Side-chain variants of a minibinder against a DUF4262 domain-containing protein

The binder covers a surface of the target, a DUF4262 domain-containing protein from Actinomycetota, where a short stretch of strand lies among proline-rich loops and a few helical residues. The surface offers nonpolar side chains to pack against and backbone groups for hydrogen bonding.

Target sequence: MVRQHGWFIQYVSGRMCDRPGCDCGDAEEDELAFAYTIGLFGLNHPELLILGVPPQTASGVLNDLGRRVKAGQALLPGSIITFQQWPHRIVPEQVPNPAEIVLGANGYYRMAPGTSVPVLQLSYDDEQGRFPWQEGYSAPGLQPRPGEFRA

Starting sequence of the 69-residue binder: QRSAAARIRFRYMGREDAARDYRDVLENVRLTPEERRVLEFNLEQIEAHPGAIWIRSARDILAYFRAQR

Folding the sequences together gives this model.
């Protein structure tokens, strides 16, 4: 769990390094790691999910957007979100299978089996300004499309 | 203090019900170009998903855009 501002951040590595004391596990295979918020549903907003970024980036983006939500800004699916210090843009997208991803959030809210709080995936553009659904996106393996990712 | 169930603005909608909601607004409501783009993006996402979706309704999205003026 990372620092709270009315929510928690759950970071999940895509792969566990099993060597004692080794931090070598941030190779390319760990770039499918993911993070999500636990707390925004209590503010009448979906939880936020980001895929394929390091923990520091995940916490920075999720906390920035969480502060915007707490300030009353809903993050609308399909809208373009920009940042002051991060060069990427984000387009939130509906997640059709959130019960298969945000297990920690659903545990916290005590959701019935097979149900889930709503989730928005924070899809971000590449250095050419292309989003994962656009032709020519540079790194399709880093951001699976909504519905294709499972935790 | 608020509970997680106090106000739910998102509904579990099957793909057909969600698509119908968005098509109805796109067809019957006068929209700005930005409003139309966002609703059309969501309709494409809805039609691409095989199952039920937690989604803010098209009318809720439109109400939100218009409240920001």
């Amino acid at each position: 769990m990372v620092r709270q501002h009315g929510w928690f951040i759950q970071y999940v590595s895509g792969r566990m390094c099993d060597r004692p004391g080794c931090d070598c596990g941030d190779a390319e295979e760990d770039e499918l790691a993911f993070a999500y918020t636990i707390g925004l549903f209590g503010l009448n907003h979906p939880e936020l999910l980001i895929l394929g970024v390091p923990p520091q980036t995940a916490s920075g983006v999720l906390n920035d957007l969480g502060r915007r939500v707490k300030a009353g800004q809903a993050l609308l699916p399909g809208s373009i979100i920009t940042f002051q210090q991060w060069p990427h843009r984000i387009v939130p997208e509906q997640v059709p299978n959130p019960a298969e991803i945000v297990l920690g959030a659903n545990g916290y809210y005590r959701m019935a089996p097979g149900t889930s709080v709503p989730v928005l995936q924070l899809s971000y553009d590449d250095e050419q300004g292309r989003f994962p659904w656009q032709e020519g996106y540079s790194a399709p393996g880093l951001q699976p499309r909504p519905g294709e990712f499972r935790a | 203090q608020r509970s997680a169930a106090a106000r739910i603005r998102f509904r579990y909608m099957g793909r057909e019900d969600a698509a119908r909601d968005y098509r109805d607004v796109l067809e019957n409501v006068r929209l700005t170009p930005e409003e139309r783009r966002v609703l059309e993006f969501n309709l494409e996402q809805i039609e691409a998903h095989p199952g039920a979706i937690w989604i803010r309704s098209a009318r809720d999205i439109l109400a939100y855009f218009r409240a920001q003026r």

Every structure and every effect on binding described here comes from computation, not experiment. Each candidate mutates the best design so far, initially the starting binder, and is compared with it. Because mutations arrive in groups, each outcome belongs to the whole group.

The first candidate is His49→Met + Tyr64→Phe. The binder's His49 rests on target Pro96 and Pro146, while Tyr64, in its third helix, packs against target Ala74 and Leu76 and hydrogen-bonds to the Ala74 backbone. The predicted change in binding is a decrease. No reliable pose emerges, perhaps partly because phenylalanine lacks tyrosine's hydrogen-bonding hydroxyl.

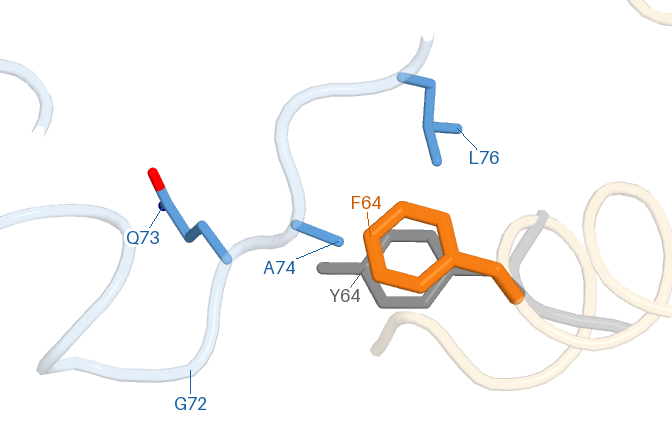
Tyr64→Phe is overlaid on the earlier pose, with the old side chain gray, the new one orange, and target residues, including Ala74 and Leu76, blue. Each close-up shows one of several predicted models, with close polar atoms joined by dashes; the description keeps to bonds found in a majority of the models.

Trp54→Asp + Phe65→Leu replaces a loop tryptophan that lies on target Pro118 and bonds to the target Ser116 backbone, and a helical phenylalanine on target Leu76. When these mutations are introduced, predicted binding weakens. The binder's placement is uncertain, but a small, charged aspartate is probably a poor cover for proline.

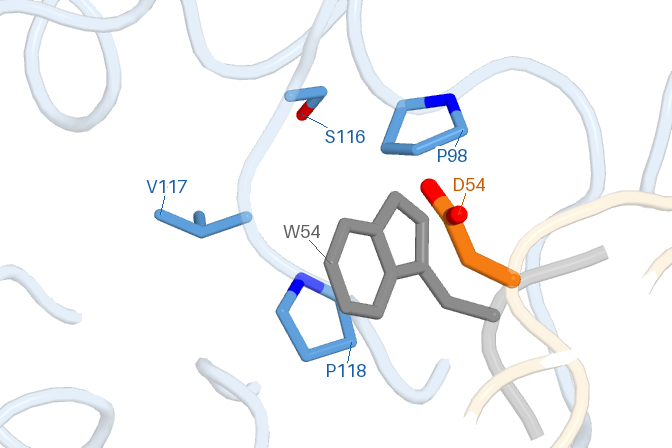
Trp54→Asp is overlaid on the earlier pose near target Ser116 and Pro118.

Arg37→Tyr + Asn42→Phe + Ile55→Ala alters two second-helix residues, bonded respectively to the backbone of target Gly78 and Pro77, and a loop residue against target Gln94. By the calculation, this probably impairs binding. The model settles on no pose; bulky rings may fit badly where polar groups met the backbone.

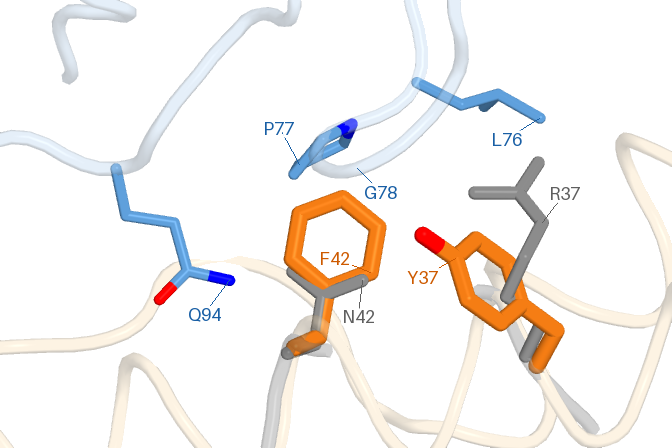
Asn42→Phe and Arg37→Tyr are overlaid on the earlier pose beside target Pro77 and Gly78.

Next comes Phe10→Ile + His49→Asn + Ile61→Thr. The phenylalanine lies on target Pro46 and Pro118, the histidine meets target Pro96 and Pro146, and the isoleucine grazes target Leu76. The model reports impaired binding. It gives no dependable structure, though lost nonpolar surface is a plausible cause.

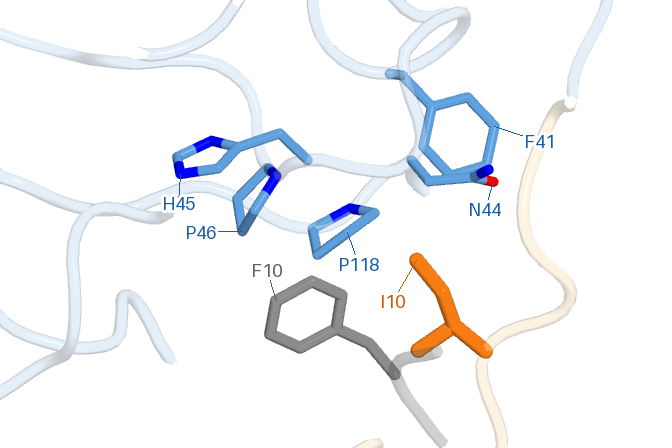
Phe10→Ile is overlaid on the earlier pose near target Pro46 and Pro118.

In Ile8→His + Tyr12→His + Arg37→Asn, the isoleucine touches target Phe41, the tyrosine has no lasting partner, and the arginine bonds to target Gly78. The computed effect is a decrease in binding. With the pose unresolved, one can only suggest that histidine is too polar for position 8 or asparagine too short for position 37.

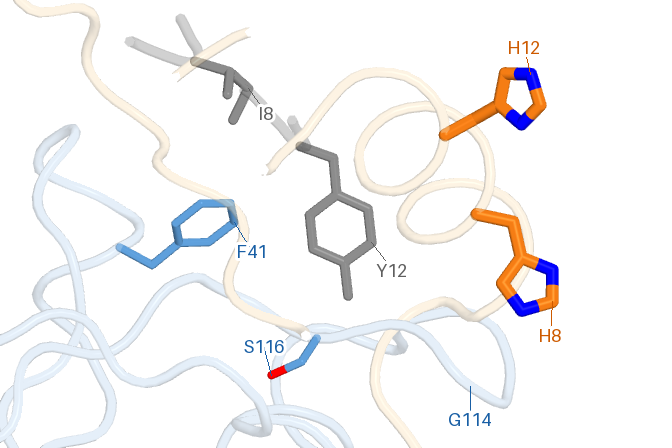
Ile8→His and Tyr12→His are overlaid on the earlier pose near target Phe41 and Ser116.

Arg7→Val + Trp54→Ser + Phe65→Glu changes a loop residue that brushes target Asn44, along with the rings on target Pro118 and Leu76. With these mutations in place, modelled binding weakens. No clear pose results, and polar side chains presumably substitute poorly for rings on nonpolar patches.

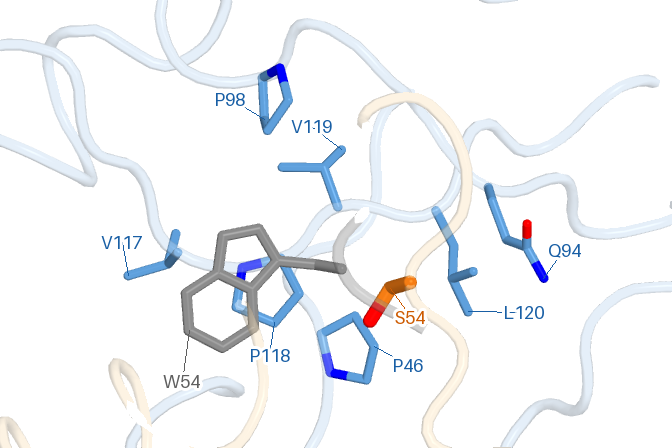
Trp54→Ser is overlaid on the earlier pose near target Gln94 and Pro118.

His49→Asp + Trp54→Tyr affects the histidine on target Pro96 and Pro146 and the tryptophan at target Ser116 and Pro118. The prediction is that this probably impairs binding. The geometry is uncertain, but charge may be unwelcome beside the prolines, and tyrosine may not reproduce the larger indole's contacts.

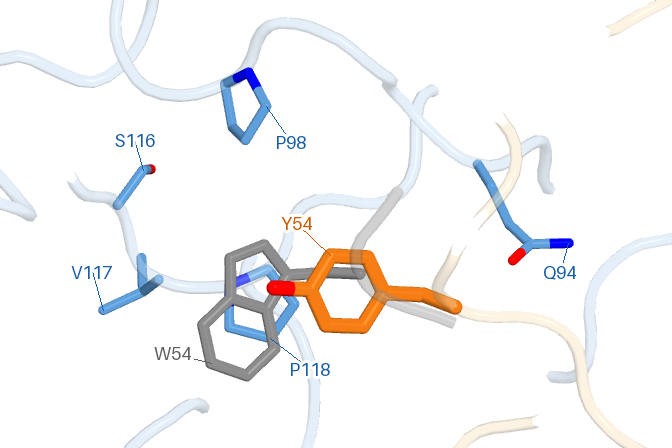
Trp54→Tyr is shown with target Ser116 and Pro118.

Ile53→Arg + Ile55→Tyr + Arg56→Tyr falls in the loop before the binder's third helix. Ile53 grazes target Gln94, Ile55 packs against it, and Arg56 only skims target Ala74 and Leu76. The model reports greatly improved binding, and this becomes the best design so far. Arg53 makes no steady contact, Tyr55 stays on target Gln94, and Tyr56 lies against target Leu76 and Pro77, a nonpolar patch that plausibly suits a ring better than a charge. Elsewhere in the binder, Ile8 gains target Leu76, Phe10 gains target Phe41, and Gln45 bonds to the target Gln94 backbone, while Phe65 eases away from target Leu76.

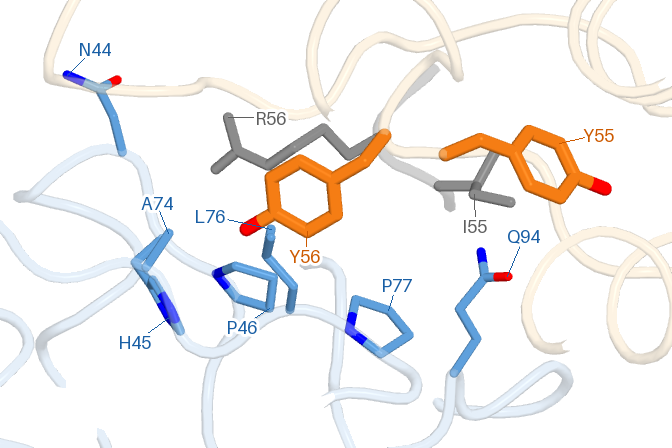
Arg56→Tyr and Ile55→Tyr are shown with target Leu76, Pro77 and Gln94.

Phe10→Glu + Phe41→Leu + Tyr56→Leu exchanges three rings. Binder Phe10 covers target Phe41, Asn44, His45, Pro46 and Pro118; the binder's own Phe41, in its second helix, sits among target Pro77, Gly78, Val91, Glu93 and Trp133; and Tyr56 covers target Leu76 and Pro77. The predicted change is a large decrease in binding. In a shifted pose, Glu10 has no stable partner, Leu41 keeps only target Trp133, and Leu56 meets target Pro77 and bonds through its backbone to target Gln94. The smaller side chains apparently cannot span the same surfaces.

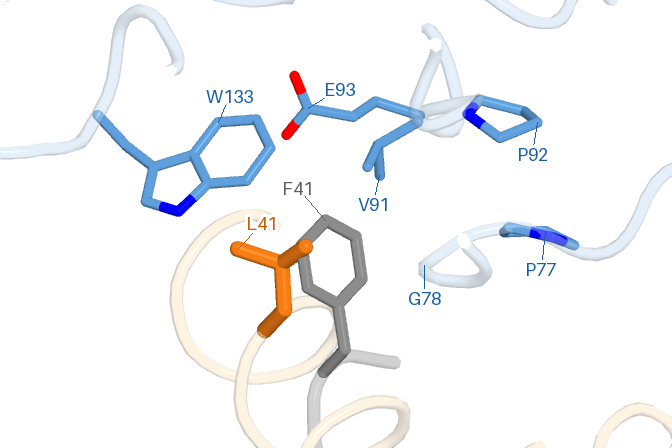
Phe41→Leu is shown with target Val91, Glu93 and Trp133.

Phe41→Arg + Tyr56→Leu + Ile61→Lys replaces the ring beside target Val91 and Trp133 and two residues now packed against target Leu76. When they are introduced, predicted binding is greatly weakened. No trustworthy pose remains, possibly because burying positive charges against nonpolar groups is costly.

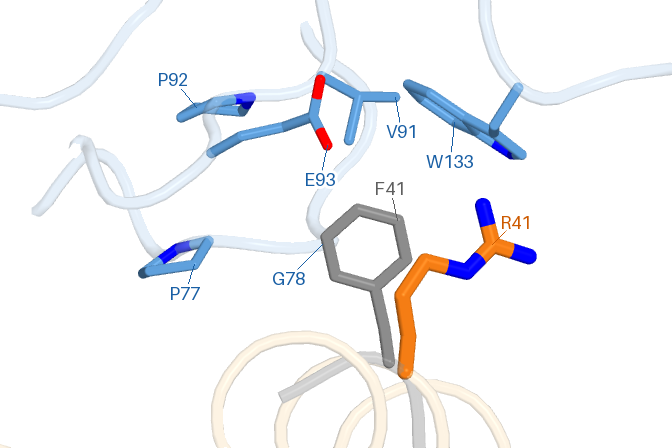
Phe41→Arg is overlaid on the earlier pose near target Val91 and Trp133.

His49→Asn + Ala52→Pro changes loop residues that respectively rest on target Pro96 and brush target Gln94. This probably makes no real difference to computed binding, and it is not carried forward. Asn49 still meets target Pro96, and Pro52 packs against target Gln94 and Pro96, suggesting some tolerance in this stretch.

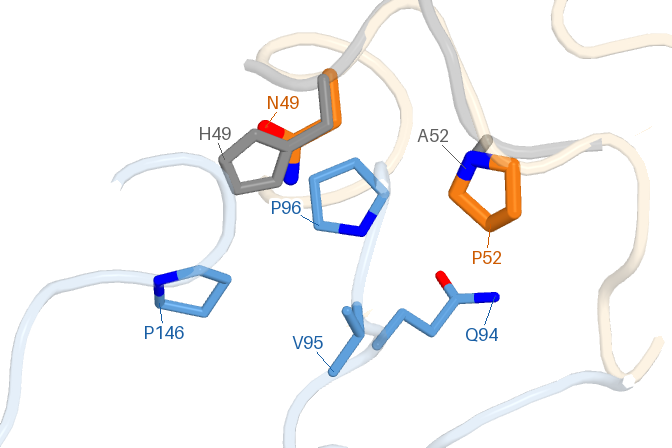
His49→Asn and Ala52→Pro are shown with target Gln94 and Pro96.

In Arg37→Asn + Ile61→Ser + Phe65→Trp, the arginine bonds to target Gly78 and lies on target Ile80, while the isoleucine and, more lightly, the phenylalanine touch target Leu76. The model reports greatly impaired binding. Asn37 loses steady contact, Ser61 hardly reaches target Leu76, and Trp65 meets target Ser79. Binder Ile8 also leaves target Leu76, so uncovering that leucine may contribute.

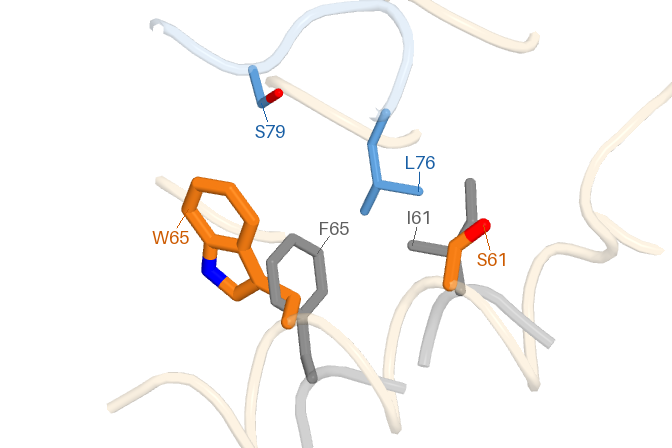
Phe65→Trp and Ile61→Ser are shown with target Leu76 and Ser79.

Phe41→Gln + Asn42→Leu alters the ring against target Val91 and Trp133 and its neighbor, which bonds to the target Pro77 backbone. The computed result is a large decrease in binding. The binder cannot be placed with confidence; swapping polar and nonpolar character probably mismatches both sites.

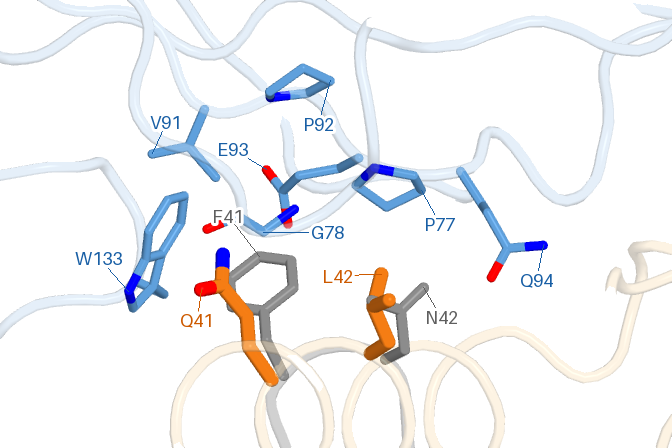
Phe41→Gln and Asn42→Leu are overlaid on the earlier pose near target Pro77, Val91 and Trp133.

Arg15→Gln + Ala52→Gly + Phe65→Leu involves a first-helix arginine without steady contact and residues that lightly touch target Gln94 and Leu76. With these introduced, predicted binding is much weaker. Gln15 and Gly52 have no lasting partners and Leu65 packs against target Leu76, but the pose shifts and binder Trp54 loses its packing against target Pro46, Gln94 and Leu120. Flexible glycine may loosen the loop that presents the tryptophan.

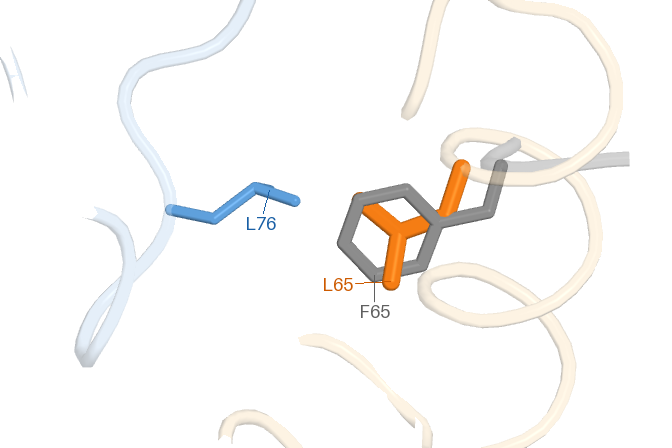
Phe65→Leu is shown with target Leu76.

Phe41→Leu + Gln45→Glu + His49→Leu changes the ring beside target Trp133, a glutamine bonded to target Glu93 and the Gln94 backbone, and the histidine on target Pro96. According to the calculation, this probably impairs binding severely. No firm pose is found, but leucine may underfill the ring's site, and Glu45 may repel target Glu93.

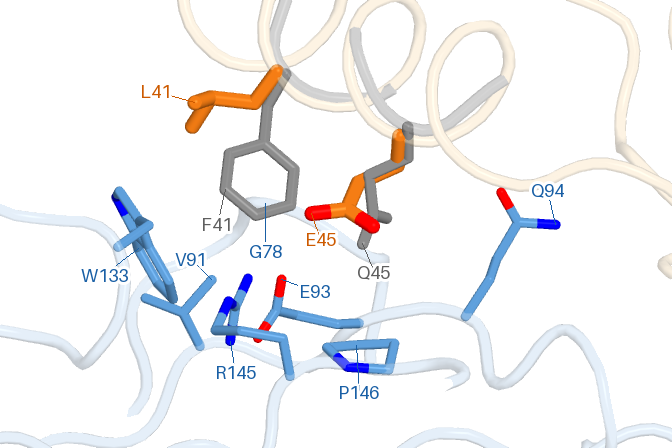
Phe41→Leu and Gln45→Glu are overlaid on the earlier pose near target Glu93, Gln94 and Trp133.

Arg7→Met + Phe41→Pro replaces an arginine skimming target Gly72 and the ring among target Gly78, Val91 and Trp133. The model reports strongly impaired binding. Neither new residue holds a contact, and the pose shifts. Proline removes the aromatic surface and probably also distorts the second helix.

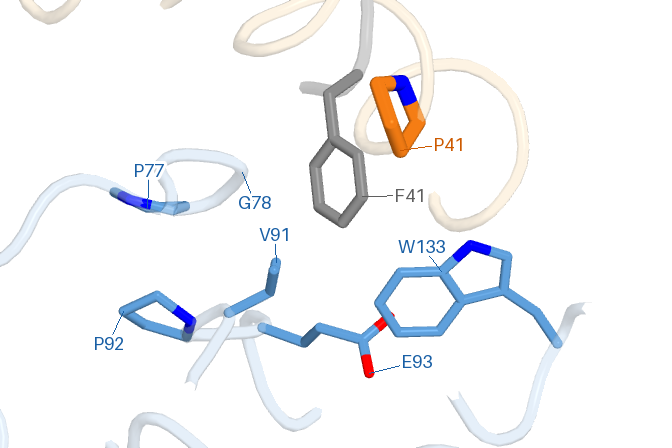
Phe41→Pro is shown with target Gly78, Val91 and Trp133.

In Trp54→Tyr + Ile61→Gly, the tryptophan spans target Pro46, Gln94, Pro118 and Leu120, and the isoleucine rests on target Leu76. The predicted change is a large decrease in binding. Tyr54 retains a bond from its backbone to target Gln94 but packs only against target Pro118, while Gly61 scarcely meets target Leu76. Reduced packing and a less stable third helix may both matter.

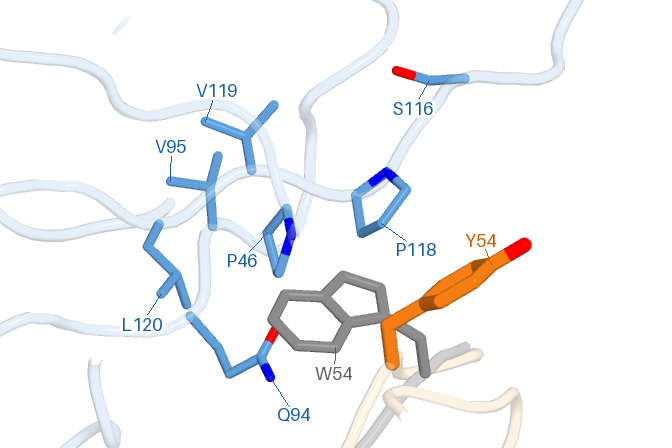
Trp54→Tyr is shown with target Pro46, Gln94, Pro118 and Leu120.

Arg37→Met + Tyr55→Ile replaces the arginine at target Gly78 and Ile80 and returns the residue on target Gln94 to its starting identity. When the pair is introduced, predicted binding improves, and both mutations are kept. Met37 only brushes target Gly78, but Ile55 packs against target Pro46, Gln94 and Pro118, and the backbones of binder Arg53 and Ile55 bond to target Gln94. Binder Val38 gains target Ser79 and binder Tyr56 gains target Pro46, although binder Gln45 loses its bond to target Gln94. The branched isoleucine may let the loop seat more closely.

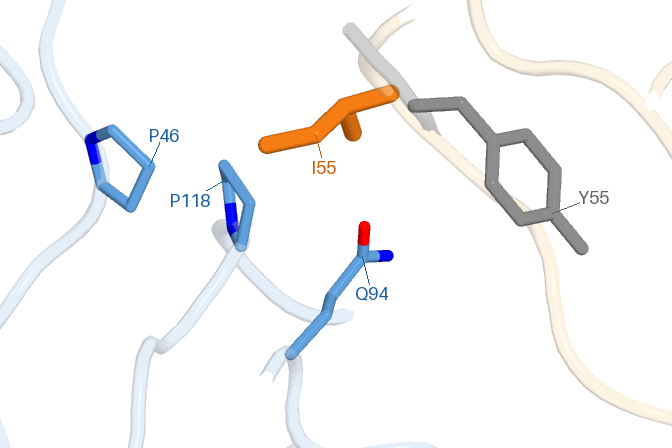
Tyr55→Ile is shown with target Pro46, Gln94 and Pro118.

This last candidate is the best overall. It differs from the start by Arg37→Met + Ile53→Arg + Arg56→Tyr, has a confidently modelled interface, and is predicted to bind far better.

Final sequence: QRSAAARIRFRYMGREDAARDYRDVLENVRLTPEERMVLEFNLEQIEAHPGARWIYSARDILAYFRAQR

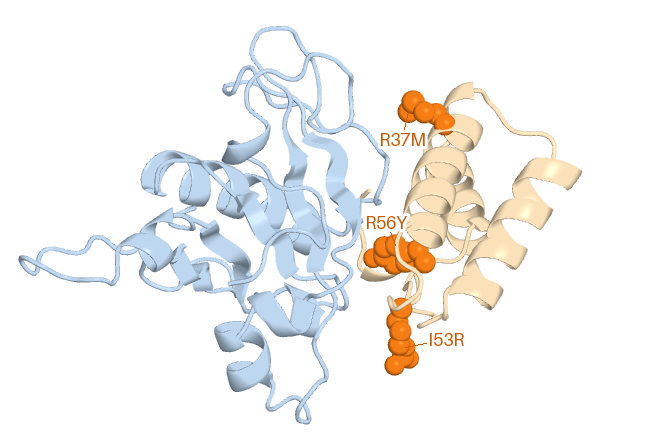
The whole final complex shows the target in pale blue and the binder in pale orange, with side chains that differ from the start as orange spheres.

Against this target, the predictions favor broad nonpolar side chains: phenylalanine at binder position 41 against target Val91 and Trp133, phenylalanine at 10 over target Pro46 and Pro118, and a binder loop of Trp54, Ile55 and Tyr56 that covers target Gln94 and nearby prolines while offering backbone hydrogen bonds. They also favor hydrophobic residues at binder positions 8, 61 and 65 around target Leu76, and keeping binder Asn42 and Tyr64 to bond with the target backbone. Binder positions 37, 49 and 52 accept some substitutions. Although no mutation is tested alone, the predictions argue against shrinking the central rings, putting charge on the nonpolar patches, and placing glycine or proline in the contacting helices.